# Designing a nanobody against a TfoX domain-containing protein

The target is a TfoX domain-containing protein from Actinomycetes.

Target sequence: MAFDAELAERVRDVLGPRAGLAEKRMFSGLAFLLDGNMVCAVMSRGLMLRVGPDAYPTAIIQDGVSPFEMRGRAMNGWVLVDPAAVAGTDALIDWLDQGVRFAGGLPPGGTAKKKASRRTARGAAS

Starting nanobody, numbered sequentially along the chain: QVQLVESGGGLVQAGGSLRLSCAASGSTSSILLMGWYRQAPGKQRELVAAISKSGKTAYADSVKGRFTLSRDNAKNTVYLQMNSLKPEDTAVYYCNVLSNQEYWGQGTQVTVSS

This is the structural model for those sequences.
């Protein structure tokens, strides 16, 4: 199905120079992954964004932000950000930075990267 | 810029109550969220409660039903009413304001003795 191609290009411009970044076409949008972990997906309804369980309670009470739902169920740690809430470049950057920060703290994901990561040192903090 | 003034911490017996306040001044029209986080020794800072510009609230599960966050729009002040306090609530409580950037208070100690 269609997704907002103009928003997708804006997201690509903000995220694009990062090592480990990949794009994947999905049924309902265009996903952006960091080391196999989804950061966000551009959809027709706006920006689906992974903020994680710690940030989720405060993210979903902001204006223009709602729980992302699948089959009528909210997915903890995932929000849908209305197009109007990311119309400004600074707002888009701030939201995407939050998603990158969360995804960057995860172990390498499944489908985008299949690597034995036994020697991948977890940072002590982050 | 935003300046924060916190008050209301202290020592209280288990089962007791305290009320924290945080007044914001300066560029307050851009504030998106106001709220409280807490940090106990050796633990990570955690959300306690937050309130949005439109009045929507979020609470940590551990405080739901016991703590109430409210906002005085005229004074740009939030109040955290803490009832039925437990020793596990002992922590430094930080006022937090989100606008174009994040602002933190200096913290106020809350100590709940058994």
């Amino acid at each position: 199905m269609a997704f907002d191609a103009e928003l997708a290009e804006r997201v690509r411009d903000v995220l694009g120079p990062r090592a480990g970044l990949a794009e994947k076409r999905m049924f309902s949008g265009l996903a952006f992954l960091l080391d196999g972990n989804m950061v966000c997906a551009v959809m027709s309804r706006g920006l689906m964004l992974r903020v994680g369980p710690d940030a989720y309670p405060t993210a979903i009470i902001q204006d223009g932000v709602s729980p992302f739902e699948m089959r009528g169920r909210a997915m903890n740690g995932w929000v849908l950000v209305d197009p109007a809430a990311v119309a400004g470049t600074d707002a888009l950057i701030d939201w995407l930075d939050q998603g990158v920060r969360f995804a960057g703290g995860l172990p390498p994901g499944g489908t985008a990267k299949k690597k034995a990561s036994r020697r991948t040192a977890r940072g002590a903090a982050s | 810029q935003v300046q924060l003034v916190e008050s209301g911490g202290g020592l209280v017996q288990a089962g007791g109550s305290l009320r924290l306040s945080c007044a914001a001044s300066g560029s307050t029209s851009s504030i998106l969220l106001m709220g409280w986080y807490r940090q106990a020794p050796g633990k990570q800072r955690e959300l306690v409660a937050a309130i949005s510009k439109s009045g929507k609230t979020a609470y940590a599960d551990s405080v739901k039903g016991r703590f109430t966050l409210s906002r005085d729009n005229a004074k740009n002040t939030v109040y955290l009413q803490m009832n039925s306090l437990k020793p596990e609530d002992t922590a430094v409580y930080y006022c937090n304001v989100l606008s174009n950037q994040e602002y933190w208070g200096q913290g106020t100690q809350v100590t709940v003795s058994s």

All structures and binding outcomes here are computed predictions, not measurements.

## Trial 1: S52I

The binder's S52, in CDR2, only grazes the target's I61. How does S52I affect predicted binding?

Negatively, and by a wide margin, so the starting design stays. The variant cannot be placed on the target with confidence. A bulky, branched isoleucine may not fit where the small serine sits.

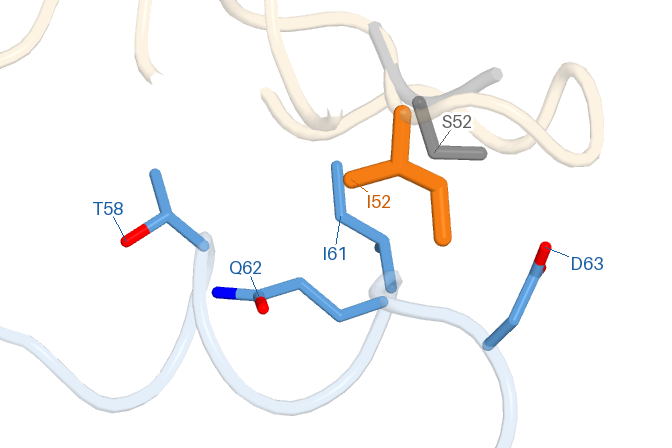
S52I near target T58, I61, Q62 and D63, with the old side chain in gray, the new one in orange and target residues in blue. Each close-up shows one of several predicted models, with close polar atoms joined by dashes; the description keeps to bonds found in a majority of the models.

## Trial 2: L33V

The binder's L33, in CDR1, rests against the target's T58, I61 and Q62. With L33V, would you expect a stronger or a weaker binder?

Stronger, in the prediction, and this becomes the best design so far. V33 keeps target T58 and Q62 but loses I61, as does the binder's A58. Lost contacts do not explain a gain, though the shorter hydrophobic side chain may sit more comfortably here.

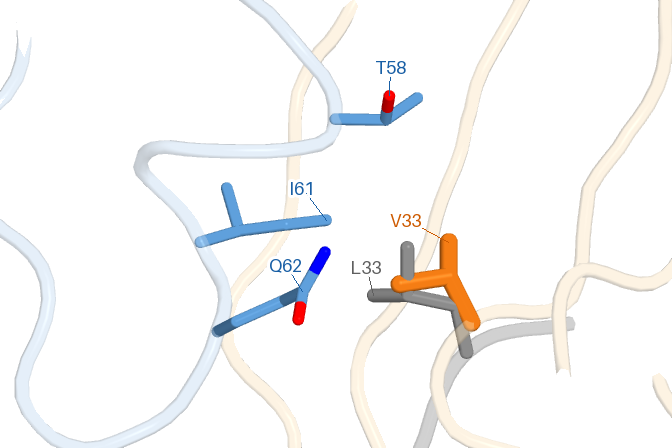
L33V beside target T58, I61 and Q62.

## Trial 3: S54D

In CDR2, the binder's S54 forms a hydrogen bond with the target's D63. Would you keep S54D or drop it?

Drop it, since predicted binding suffers badly. The new aspartate lies close to target D63, probably trading a hydrogen bond for repulsion between negative charges.

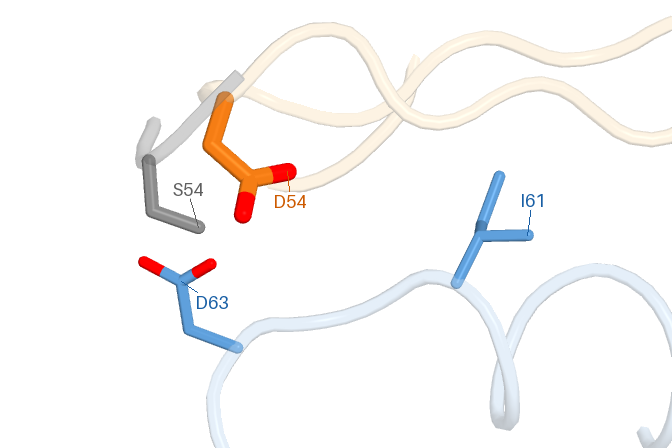
S54D with target I61 and D63.

## Trial 4: K56R

The binder's K56, also in CDR2, leans on the target's I61. Can K56R out-bind the best design so far?

No, the prediction is a tie, and lysine stays. The pose shifts, and R56 hydrogen-bonds to the target backbone at I60 and Q62 while still touching I61. Arginine is well suited to reaching backbone carbonyls, but the added bonds bring no clear advantage.

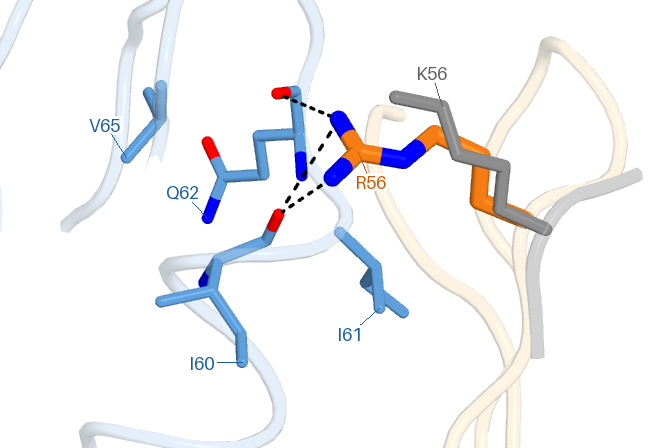
K56R with target I60, I61, Q62 and V65.

## Trial 5: L32K

The binder's L32, in CDR1, lies against the target's Q62. Is L32K a gain or a loss for binding, in your view?

A predicted gain, so K32 joins V33 in the best design so far. Lysine keeps the contact with target Q62, which alone does not explain the improvement. Its charged tip may suit these polar surroundings, which include the target's acidic D94, better than leucine does.

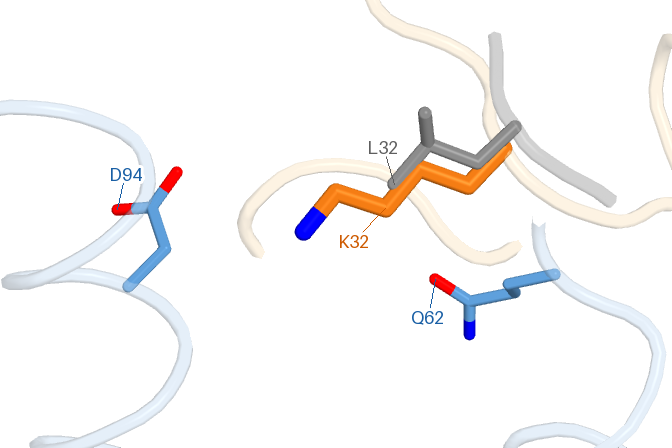
L32K with target Q62 and D94.

## Trial 6: I51F, S54G and T57N

The binder's I51 and T57, both in CDR2, only brush the target's I61, while S54 bonds to target D63. What do I51F, S54G and T57N together do to predicted binding?

They weaken it, and none is kept. F51 and N57 remain marginal to the interface, and G54 has no hydroxyl to offer target D63. The binder's A58 regains target I61, but V33, which touches I61 again in the best design so far, lets go of it, and K32 loses target Q62. The missing hydrogen bond is a plausible cause, though no replacement is isolated.

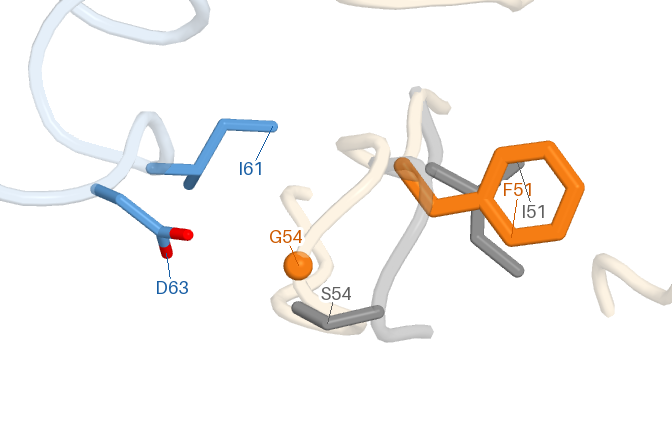
S54G and I51F with target I61 and D63.

## Trial 7: K56W

The binder's K56 still rests on the target's I61. Would K56W make a stronger or a weaker binder?

A much weaker one is predicted, so lysine stays. No reliable arrangement of the complex emerges. Since arginine is tolerated here, the position seems to suit a flexible, positively charged side chain better than a broad, rigid ring.

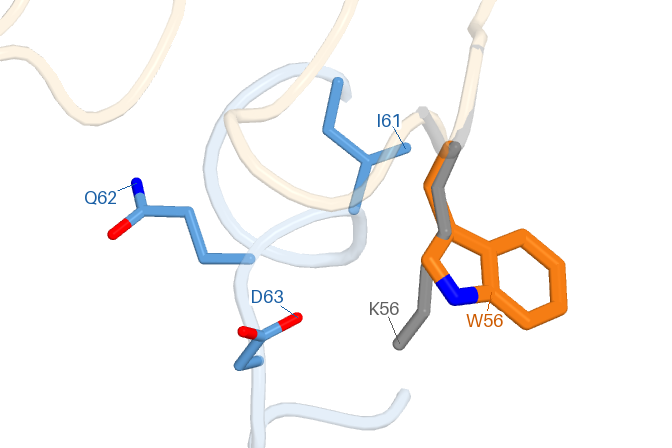
K56W near target I61, Q62 and D63.

## Trial 8: V33Q, I51V and S52G

The binder's V33 contacts target T58, I61 and Q62, and I51 skims I61. In the best design so far, S52 nestles against target I61 and hydrogen-bonds to its backbone. Would you keep or drop the combination of V33Q, I51V and S52G?

Drop it, because predicted binding falls sharply. Q33 bonds to the backbone of target T58 and touches T58 and I61, but not Q62. V51 and G52 hardly reach target I61. The binder's K56 gains bonds to the target backbone at I60 and V65, yet K32 loses target Q62 and S54 loses target D63. A longer, polar residue at 33 may unsettle the fit, but the blame cannot be assigned to one replacement.

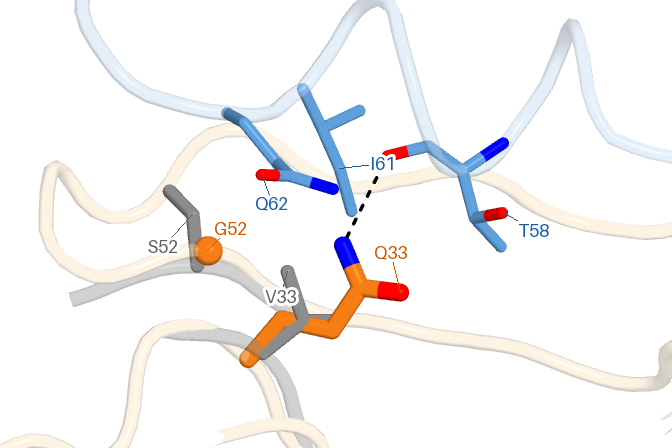
V33Q and S52G with target T58, I61 and Q62.

## Trial 9: K56R

The binder's K56 lies against target I61, now in a design that carries K32. Can K56R beat the best design so far in this setting?

No, they are predicted to bind about equally, and lysine remains. R56 keeps target I61 and bonds to the target backbone at I60, Q62 and V65. The cost of stripping water from these polar groups may offset the new bonds.

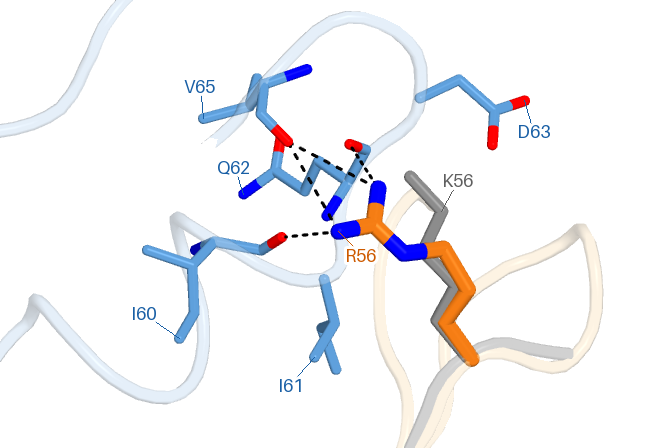
K56R with target I60, I61, Q62, D63 and V65.

## Trial 10: K32E, S52D and L98F

The binder's K32 touches target Q62, S52 bonds to the backbone of target I61, and L98, in CDR3, just reaches target Q62. Would you call K32E, S52D and L98F together a gain or a loss?

Seemingly a heavy loss in predicted binding, so all are discarded. The complex is too uncertain for contacts to be read. Added negative charge may be unwelcome near the target's D63 and D94, although the bulk of phenylalanine could also matter.

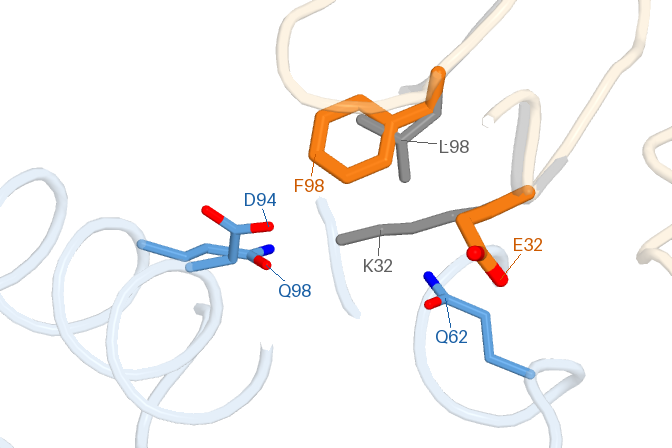
L98F and K32E near target Q62, D94 and Q98.

## Trial 11: S52R, S54T and T57N

The binder's S52 and S54 bond to the target's I61 backbone and D63, respectively, while T57 grazes target I61. How is predicted binding affected by S52R, S54T and T57N?

Very negatively, and the best design so far stands. The variant finds no dependable position on the target. Crowding by arginine at 52 would agree with the isoleucine result, but the other replacements may contribute.

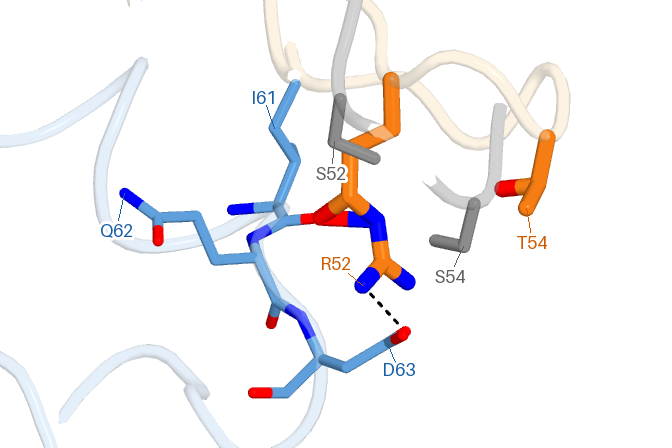
S52R and S54T near target I61, Q62 and D63.

## Trial 12: S52M

The binder's S52 sits against target I61, bonded to its backbone. Does S52M alone give a stronger or a weaker binder?

A far weaker one, as modelled, so serine stays. Again the docking is uncertain. Methionine is flexible and unbranched, so its failure alongside isoleucine suggests that size, more than branching, is the problem.

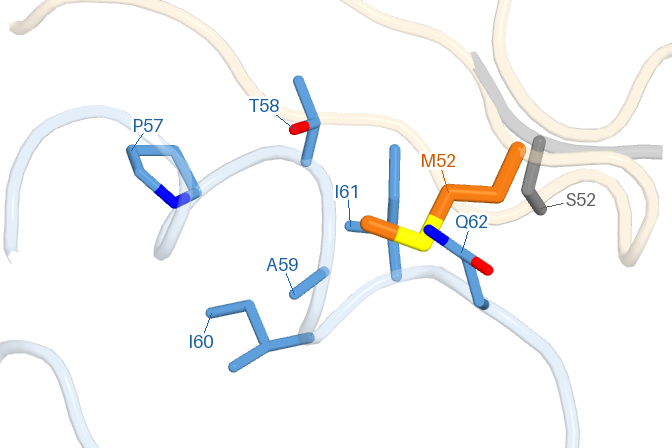
S52M near target P57, T58, A59, I60, I61 and Q62.

## Trial 13: S52G

S52G removes the binder side chain that touches and hydrogen-bonds to target I61. Would you keep it or drop it?

Either would do, as predicted binding hardly moves, and serine is retained. G52 makes only faint contact with target I61, and the binder's S54 loses its bond to target D63. Smallness at 52 apparently matters more than the hydroxyl. This also suggests that S52G alone does not account for the loss in trial 8.

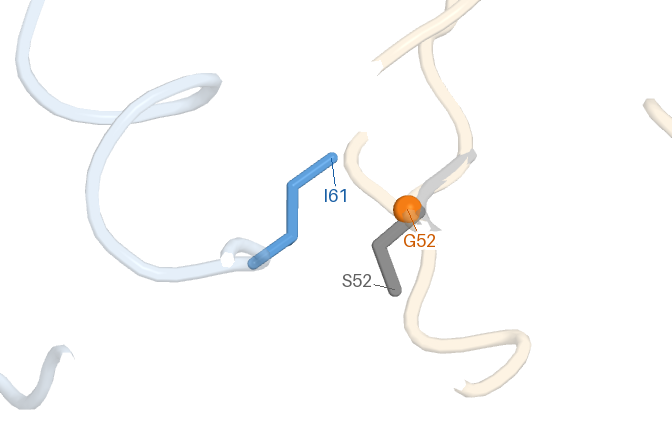
S52G beside target I61.

## Trial 14: S52T, K56R and T57S

The binder's S52, K56 and T57 all meet target I61, with S52 bonded to its backbone and T57 scarcely touching. Can S52T, K56R and T57S together out-bind the best design so far?

No, the variant is predicted to fall far short and is set aside. It yields no trustworthy complex. K56R alone is tolerated, so suspicion falls on the other replacements or the combination. Even threonine's extra methyl group may crowd position 52.

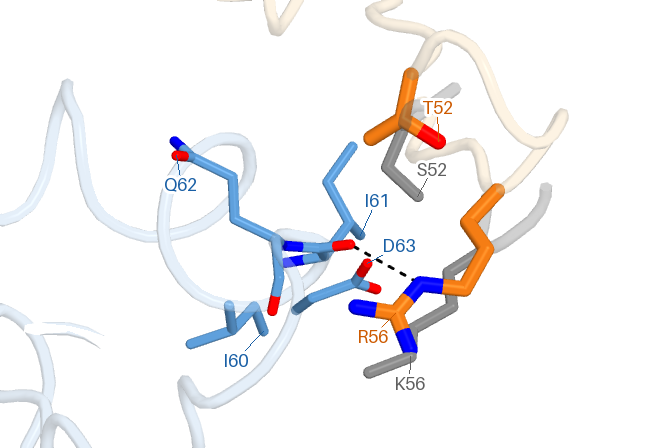
K56R and S52T near target I60, I61, Q62 and D63.

## Trial 15: S52G, K56R and A58W

The binder's S52 and K56 contact target I61, and its A58, in CDR2, sits against the helical target residue P57. Do you see S52G, K56R and A58W together as a gain or a loss?

A gain, by the prediction, and all three enter the best design so far. G52 only brushes target I61, while R56 touches it and bonds to the target backbone at I60, Q62 and V65. W58 lies against target P57, and aromatic rings often pair well with proline. Since S52G and K56R are each neutral alone, tryptophan is a likely contributor, but it is not tried separately and may depend on them.

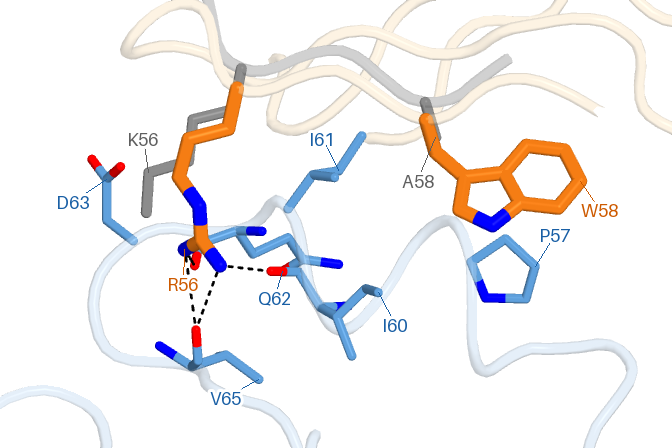
K56R and A58W with target P57, I60, I61, Q62, D63 and V65.

## Trial 16: L98I

The binder's L98, in CDR3, makes only glancing contact with target Q62. How does predicted binding respond to L98I?

It doesn't, really, and leucine stays. The pose shifts and I98 meets target T58. Exchanging similar hydrophobic side chains at the edge of the interface seems to matter little.

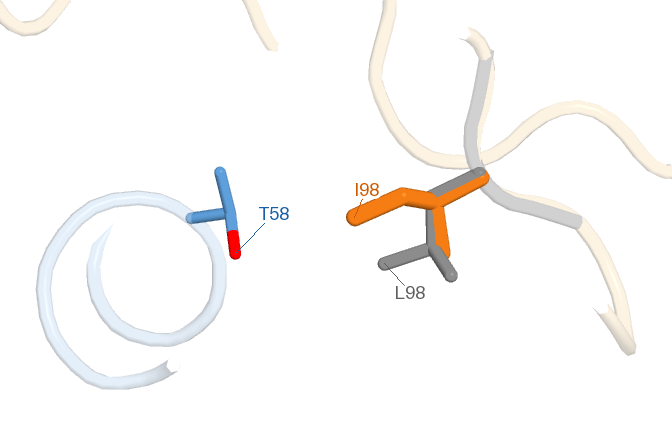
L98I beside target T58.

## What this target wants from a binder

The best design overall comes from trial 15 and carries L32K, L33V, S52G, K56R and A58W. It is predicted to bind far better than the starting nanobody, with a confidently modelled interface.

Final sequence: QVQLVESGGGLVQAGGSLRLSCAASGSTSSIKVMGWYRQAPGKQRELVAAIGKSGRTWYADSVKGRFTLSRDNAKNTVYLQMNSLKPEDTAVYYCNVLSNQEYWGQGTQVTVSS

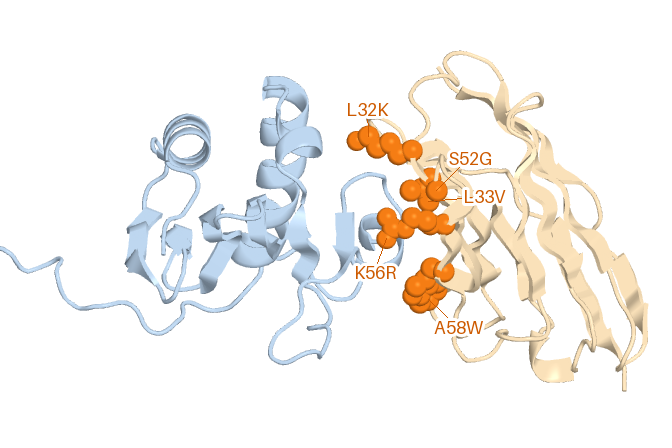
The final complex, with the target in pale blue, the binder in pale orange and side chains that differ from the start as orange spheres.

The predictions favor a binder whose CDR1 and CDR2 cover the end of the target helix bearing P57 and T58, along with the loop from I61 to D63. In CDR1, they favor lysine at 32, which in the final complex touches target Q62 and forms a salt bridge with target D94. A compact hydrophobic valine at 33 covers target T58, I61 and Q62.

In CDR2, they favor glycine or serine at 52 and a serine at 54 that can bond to target D63. Position 56 suits lysine or arginine lying along target I61, with arginine also bonding to the nearby target backbone. Tryptophan at 58, in the company of G52 and R56, joins the framework residue L47 against target P57.

The predictions argue against anything larger than serine at binder position 52, a negative charge facing target D63, and tryptophan at binder position 56. Glutamate at 32 and glutamine at 33 are also suspect, though each appears only alongside other replacements. Extra hydrogen bonds alone do not reliably improve predicted binding, and fit and charge seem to matter more.